# Editing a nanobody against a Rhodospirillales cupredoxin domain

The target is a cupredoxin domain-containing protein from Rhodospirillales.

Target sequence: MNGMTKHLTLAVMALILAASSAFADEIGVYNLTMSKEKFLPERIEIPAETKVSIMIDNQGDATEKLNFLVNHERVLPGGKATRLFIGPLEPGEYKFVGIYHPERSFIIIAK

Starting nanobody, numbered sequentially like the target: EVQLVESGGGLVQAGGSLRLSCVASGITLSLDFLAWYRQPPGNERDWVATIQGSTTDYADSVKGRFTVSRDNAKNTLYLQMNSLEPEDTATYYCWDWDARIWGQGTLVTVSS

Backbone model:
Amino acid sequence: MNGMTKHLTLAVMALILAASSAFADEIGVYNLTMSKEKFLPERIEIPAETKVSIMIDNQGDATEKLNFLVNHERVLPGGKATRLFIGPLEPGEYKFVGIYHPERSFIIIAK
Amino acid sequence: EVQLVESGGGLVQAGGSLRLSCVASGITLSLDFLAWYRQPPGNERDWVATIQGSTTDYADSVKGRFTVSRDNAKNTLYLQMNSLEPEDTATYYCWDWDARIWGQGTLVTVSS
């Protein structure tokens, strides 16, 4: 067996790993924290037409209810991280509001 | 200068009805998020109802008794409150996504 056969085998394995990583990377994860006063960050850019995962860590004791995308809601229990799947979204700005404390809000920008 | 002014509160017997108004000036009421909140004496502010376009939602404690609506010509948000209970006693506030301010509120007192 020559060095060319070994290199082709490694390249195929690398392509398979890259493809697997590409599939994993197609579901991006975006992290937010929520304090008593606000979300951080208050603006998130995601790719349009793409399903993503948003992880929201409620650092306070109080439960919040997040309202988004017209009539969609997600409970954010105090002291817990909550996963939220968003998209695919058309290009634009999308408002997410803490129903119990509407000063707590963030915007997703799909572009 | 953006203002939200709540009105229509007062003293009412349990089982009674009131209609609250929130008039916006300096801004057109948001189509994205309008809401009513209430603050019972000595307690934190609680969510009551939301209207987004024509879609409405309510806190469990007021479902079937309260109705949120809007009149775009008058730039006014309403809360119709029926079958009032003593637990509904609070100062009521509106919230508009674009204004992002609290008004003075309007006091509702429900006596038994």
């Amino acid at each position: 067996m020559n060095g060319m056969t070994k290199h082709l085998t490694l390249a195929v394995m690398a392509l398979i790993l890259a493809a697997s990583s590409a599939f994993a990377d197609e579901i991006g994860v975006y992290n937010l924290t929520m304090s008593k006063e606000k979300f951080l960050p208050e603006r998130i850019e995601i790719p349009a037409e793409t399903k993503v995962s948003i992880m929201i860590d409620n650092q306070g004791d109080a439960t919040e209810k997040l309202n988004f995308l017209v009539n969609h809601e997600r409970v954010l229990p105090g002291g817990k991280a909550t996963r939220l799947f968003i998209g695919p979204l058309e290009p634009g700005e999308y408002k997410f509001v803490g129903i119990y404390h509407p000063e707590r809000s963030f915007i997703i920008i799909a572009k | 200068e953006v203002q939200l002014v709540e009105s229509g509160g007062g003293l009412v017997q349990a089982g009674g009805s009131l209609r609250l108004s929130c008039v916006a000036s300096g801004i057109t009421l948001s189509l994205d998020f309008l809401a009513w909140y209430r603050q019972p004496p000595g307690n934190e502010r609680d969510w009551v109802a939301t209207i987004q376009g024509s879609t409405t939602d309510y806190a469990d404690s007021v479902k079937g008794r309260f109705t949120v609506s809007r009149d775009n010509a008058k730039n006014t948000l309403y809360l119709q409150m029926n079958s009032l209970e003593p637990e509904d006693t609070a100062t009521y506030y509106c919230w508009d996504w674009d204004a992002r301010i609290w008004g003075q509120g309007t006091l509702v007192t429900v006596s038994s």

All structures and outcomes here are model predictions, not laboratory measurements.

## The CDR side chains facing the target's strands

What does F33->G/D57->F do to the nanobody? F33 in CDR1 rests on the target's V97, while D57 in CDR2 sits near the like-charged target residue E73. Computed binding goes down sharply, and the mutant has no reliable pose. Glycine leaves no side chain to cover the valine, and phenylalanine brings a greasy ring to a charged patch, so either could be responsible.

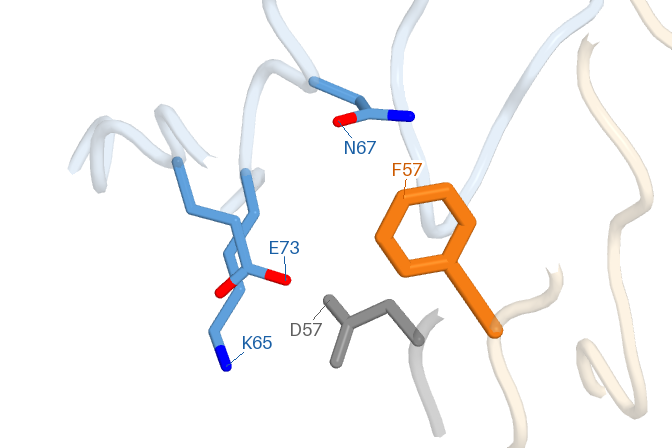
D57->F near the target's K65, N67 and E73, with the old side chain in gray, the new one in orange and target residues in blue. Throughout, dashed lines are the polar contacts of just the one model drawn; the text goes by what most predictions agree on, which may be fewer bonds.

How about D57->W/W95->Y? Alongside the aspartate near target E73, this changes a CDR3 tryptophan that lies against the target's P102 and E103. The result is a large drop in computed binding, with no dependable pose. A smaller ring may cover the proline less well, or tryptophan may crowd position 57.

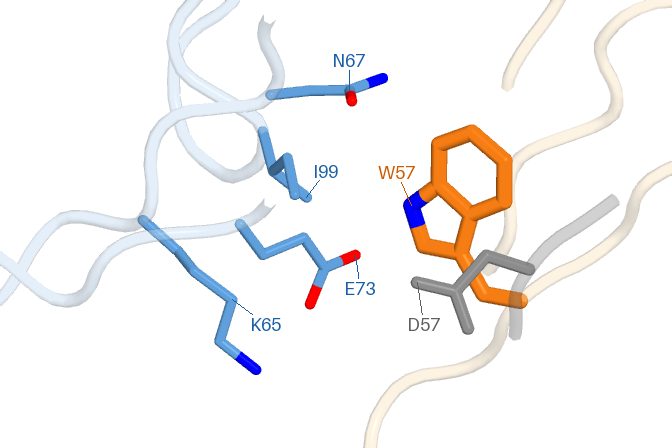
D57->W beside the target's K65, N67, E73 and I99.

Can one aromatic stand in for another, as in F33->Y/W95->F? The original rings touch the target's V97 and its P102 and E103, respectively. Computed binding falls a long way, and the model cannot place the mutant with confidence. Ring size and polarity may matter at these sites, beyond simply being aromatic.

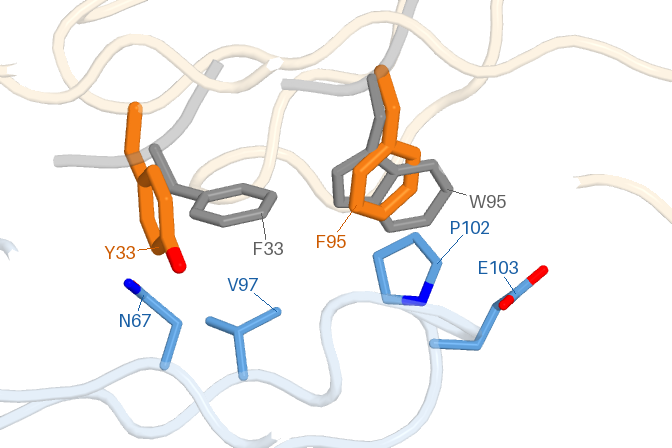
F33->Y/W95->F laid onto the earlier design's pose, with the target's N67, V97, P102 and E103.

What comes of T55->S/W97->Y? T55 in CDR2 only grazes the target's V70 and N71, and W97 in CDR3 lies across its K95, V97 and S105. Computed binding goes up, and this mutant becomes the working design.

Y97 now contacts the target's V97, I99 and P102, a more hydrophobic set that plausibly suits a ring, and S55 hydrogen-bonds to target N71. The binder's Q52 trades its hydrogen bond to target N67 for one to the N71 backbone, and its R100 gains packing and a backbone hydrogen bond at target E103. The binder's D32 gives up a salt bridge to target K95. Either edit, or both, could drive the gain.

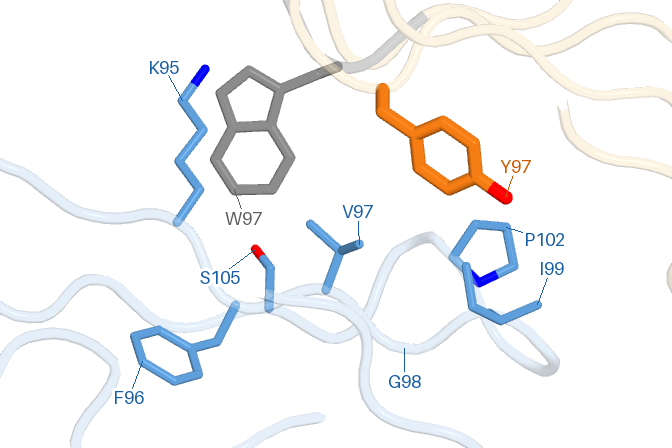
W97->Y among the target's K95, V97, I99, P102 and S105.

## CDR3 and the CDR2 turn

Where does S55->P/Y97->V lead? It replaces the serine bonded to target N71 and the ring on target V97, I99 and P102. Computed binding goes down steeply, with no trustworthy pose. Proline lacks the hydroxyl and constrains the turn, while valine is probably too short to span the ring's patch.

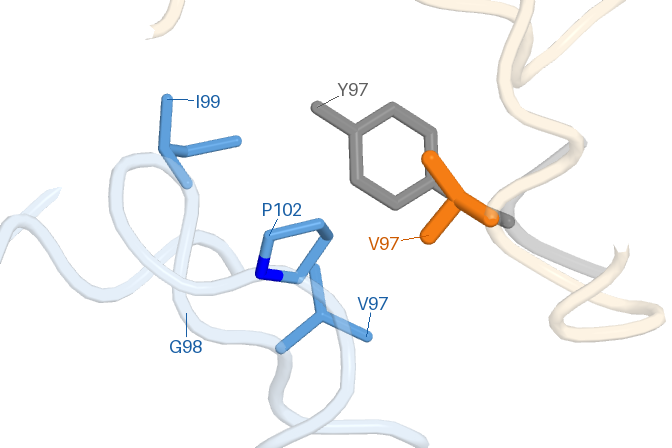
Y97->V laid onto the earlier design's pose, with the target's V97, G98, I99 and P102.

What is the effect of S55->N/R100->T? S55 bonds to target N71, and R100 in CDR3 lies along target E103, hydrogen-bonding to its backbone and to target S105. This mutant lowers computed binding. N55 keeps the bond to N71, but T100 merely brushes target K95, and the binder's D98 loses its salt bridge to that lysine. The missing reach of arginine is the likelier cause.

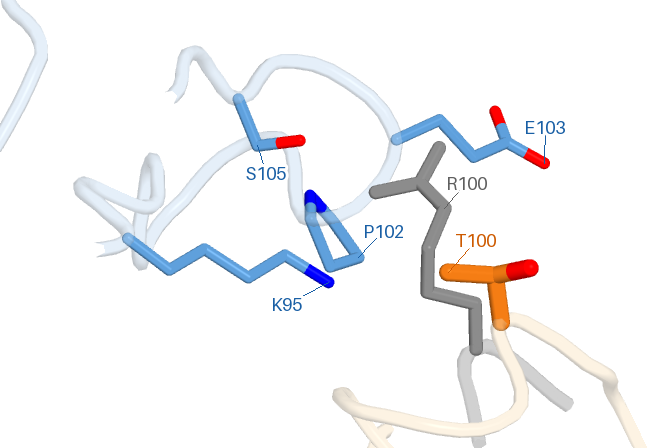
R100->T with the target's K95, P102, E103 and S105.

How does Y97->W/D98->Q fare? The tyrosine covers target V97, I99 and P102, and the aspartate pairs with target K95. Computed binding goes down. W97 settles on the target's K95 and V97, Q98 finds no lasting partner, and the binder's R100 lets go of target E103. Several starting contacts return, including the salt bridge from binder D32 to K95, which suggests that tryptophan favors the earlier arrangement.

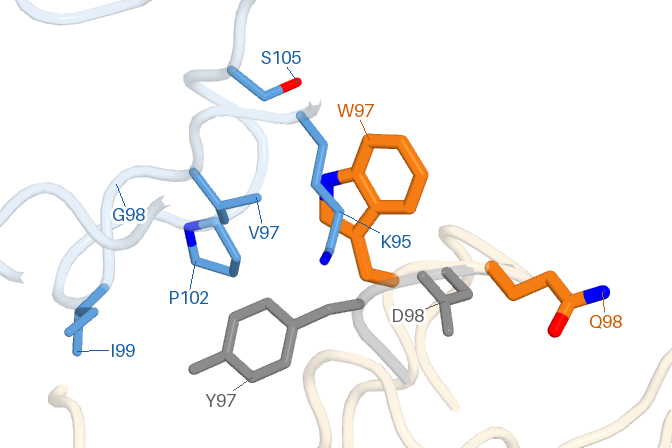
Y97->W/D98->Q with the target's K95, V97, I99, P102 and S105.

What follows from F33->Y/D57->E? F33 sits on target V97, and in the working design D57 forms a salt bridge with target K65 while remaining close to E73. Computed binding drops heavily, and the pose shifts. Y33 touches the target's N67 and V97, but E57 loses the bridge and stays near the repelling E73. Framework residue W47 comes away from target K65 and Y100, so small additions appear able to unseat the wider interface.

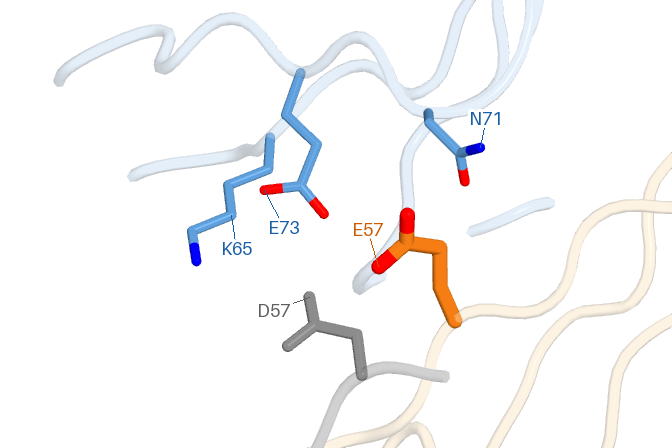
D57->E with the target's K65, N71 and E73.

And T50->F/R100->N? T50 in CDR2 lightly touches target I99, while R100 holds the target's E103 and S105. There is a large loss of computed binding and no credible pose. The ring may not fit beside I99, and asparagine has neither the length nor the charge of arginine.

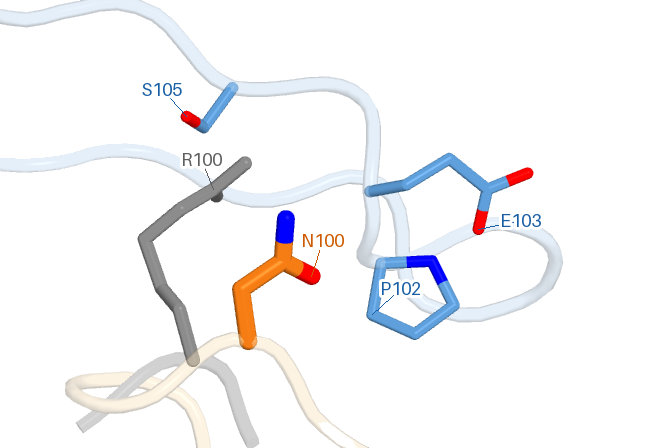
R100->N with the target's P102, E103 and S105.

## CDR2 and the charged edges

What happens with two aspartates, Q52->D/S55->D? Both original residues hydrogen-bond to target N71, with Q52 using its backbone. Computed binding goes far down, and the pose is uncertain. Aspartate cannot normally donate a hydrogen bond, and extra negative charge near binder D57 and target E73 may be costly.

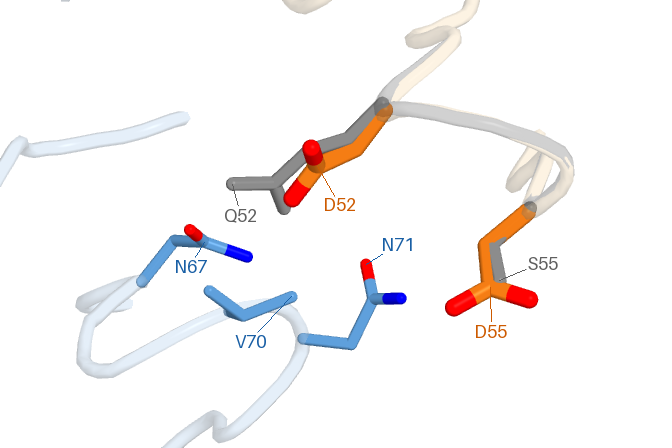
Q52->D/S55->D laid onto the earlier design's pose, with the target's N67, V70 and N71.

What about larger side chains, as in S55->R/D98->Y? These replace the hydrogen bond to target N71 and the salt bridge to target K95. Down goes computed binding. R55 leans on the target's V70 and N71, and Y98 on its K95, so packing replaces both polar links. The binder's R100 now lies near the positive K95, a repulsion that the aspartate may have been offsetting.

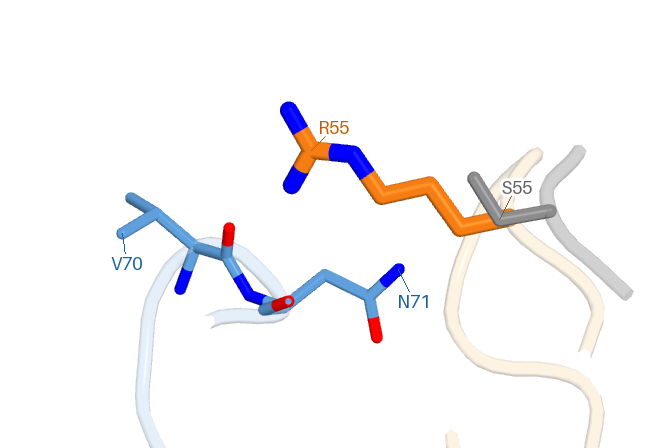
S55->R with the target's V70 and N71.

How does the interface respond to D57->W/Y97->N? D57 pairs with target K65, and Y97 spans target V97, I99 and P102. Computed binding decreases greatly. W57 only skims the target's N67, N71 and E73, and N97 retains just target V97. Losing a charge pair and much of the hydrophobic cover probably explains the fall.

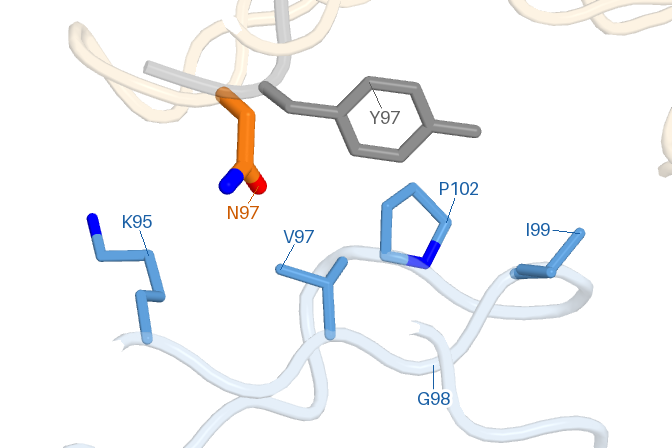
Y97->N with the target's K95, V97, I99 and P102.

Are glutamate and aspartate interchangeable in D57->E/D98->E? The aspartates pair with the target's K65 and K95, respectively. Computed binding goes down by a wide margin, leaving no reliable pose. The charges are unchanged, so side-chain length seems to matter at one site or both.

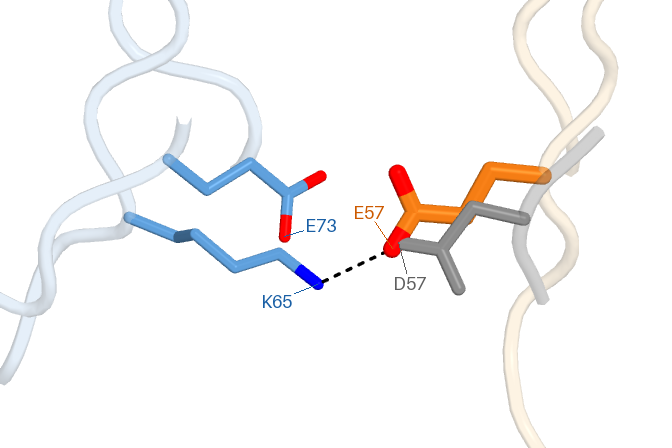
D57->E with the target's K65 and E73.

What does Y97->V/D98->A bring? It trims the ring on target V97, I99 and P102 along with the acid paired to target K95. A steep decline in computed binding follows, and the model settles on no pose. These small side chains likely leave CDR3 too little to grip with.

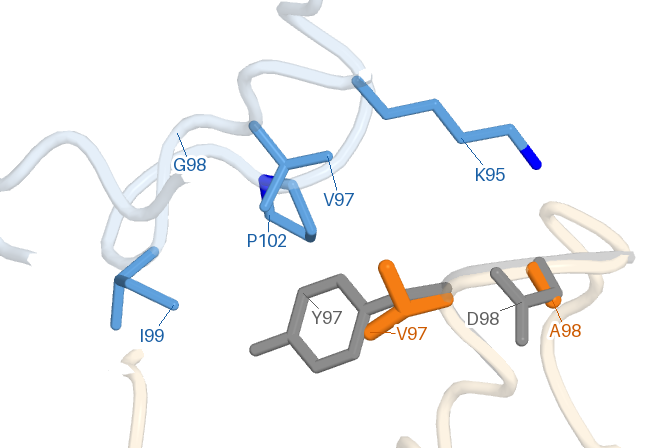
Y97->V/D98->A laid onto the earlier design's pose, with the target's K95, V97, I99 and P102.

What if CDR2 takes shorter side chains, with Q52->N/D57->A? Q52 bonds to the backbone of target N71, and D57 lies between the target's K65 and E73. Computed binding is lower. N52 rests on target V70, A57 hardly reaches E73, and the binder's S55 loses its bond to N71. Relief from the like charge apparently does not repay the lost polar links.

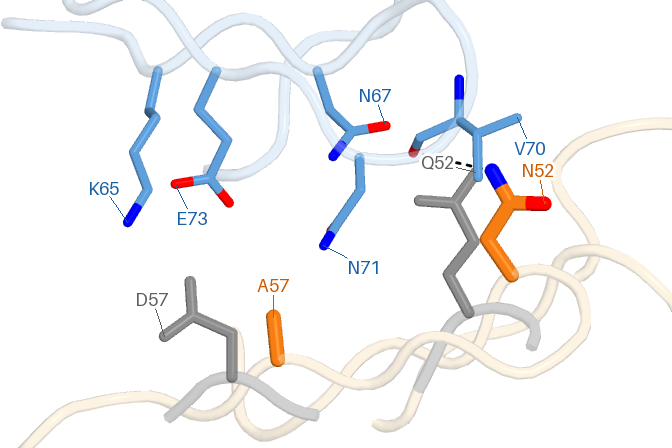
Q52->N/D57->A with the target's K65, N67, V70, N71 and E73.

How does D57->E/D98->T turn out? The two aspartates being replaced bridge to the target's K65 and K95. Computed binding falls sharply. E57 keeps the K65 bridge this time, while T98 makes only glancing contact with K95. Binder W47 slips off K65, and binder Q52 off the backbone of target N71. Retaining the bridge at 57 is not enough, perhaps because the longer side chain displaces its neighbors.

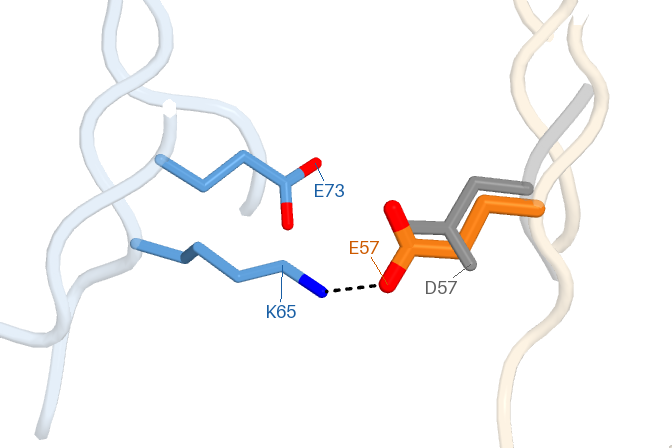
D57->E beside the target's K65 and E73.

What do the hydrophobic edits Q52->F/R100->L do? Q52 hydrogen-bonds to target N71, and R100 to target E103 and S105. The mutant shows much weaker computed binding and cannot be positioned with confidence. Neither new side chain can form hydrogen bonds, which probably suits these polar edges poorly.

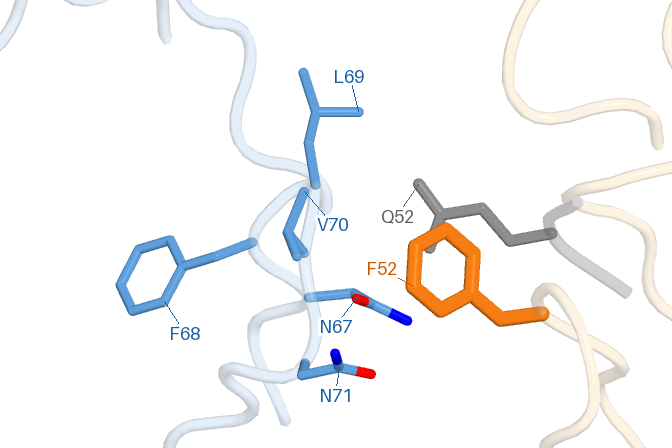
Q52->F with the target's N67, F68, L69, V70 and N71.

What results from D57->T/D98->Y? Each edit removes an acid paired with a target lysine, K65 and K95 respectively. Computed binding goes down. T57 scarcely meets target E73, Y98 lies against K95, and the binder's R100 again sits near that lysine's like charge. Packing seems not to make up for the lost charge pairs.

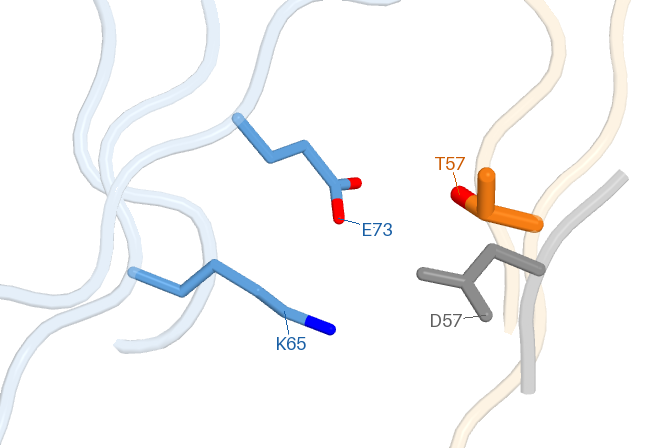
D57->T with the target's K65 and E73.

## CDR1 and the CDR3 ring

What does D32->Q/Y97->F change? D32 in CDR1 has no persistent target contact in the working design, and Y97 covers target V97, I99 and P102. Computed binding goes up, so both edits join the working design.

F97 keeps the same partners, and Q32 still has none. The binder's F33 adds contact with target N67, while its D98 loses the salt bridge to target K95. A ring without a hydroxyl may suit the hydrophobic patch better, but the contacts do not clearly explain the gain or say which edit earns it.

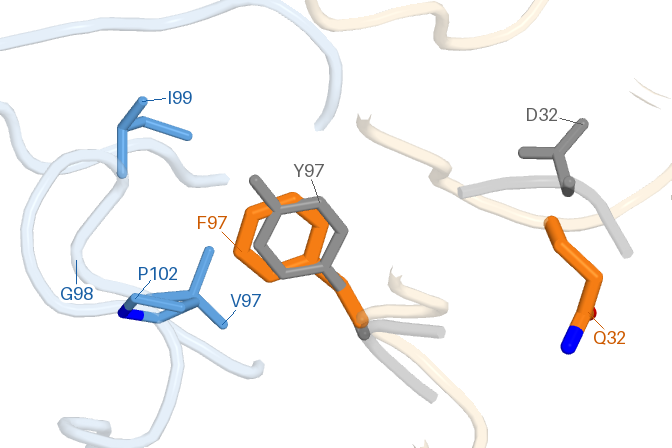
Y97->F/D32->Q with the target's V97, G98, I99 and P102.

## The whole interface

The best design carries D32->Q/T55->S/W97->F relative to the start. Its computed binding is far higher, and its interface is predicted with confidence.

Final sequence: EVQLVESGGGLVQAGGSLRLSCVASGITLSLQFLAWYRQPPGNERDWVATIQGSSTDYADSVKGRFTVSRDNAKNTLYLQMNSLEPEDTATYYCWDFDARIWGQGTLVTVSS

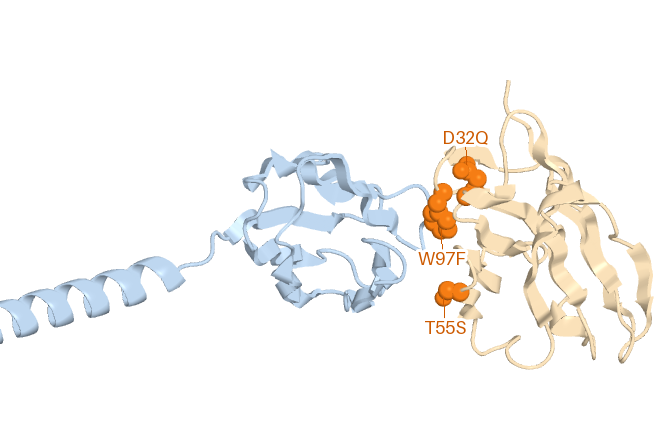
The final complex, with the target in pale blue, the binder in pale orange and side chains that differ from the start as orange spheres.

The predictions favor aromatic cover over the target's V97, I99 and P102. Binder position 97 does best with a medium ring, phenylalanine or tyrosine, accompanied by F33 on target V97 and W95 on target P102 and E103. The binder's framework contributes too: W47 lies on target K65, I99 and Y100, Y37 hydrogen-bonds to the I99 backbone, and W102 hydrogen-bonds to E103. The binder's small T50 also rests on I99.

Around that center, the predictions favor polar side chains of the right length. These are R100 for the target's E103 and S105, D57 for its K65 despite the nearby E73, and Q52 and S55 beside its N71. Every mutant that replaces binder D98 lowers computed binding, although the best design does without its salt bridge.

Within the binder, the predictions argue against small residues at 97, anything larger than aspartate at 57, shorter neutral residues at 100, paired acids at 52 and 55, and the replacements tried at 33 and 95. Since every mutant carries two edits, these preferences for single positions remain inferences.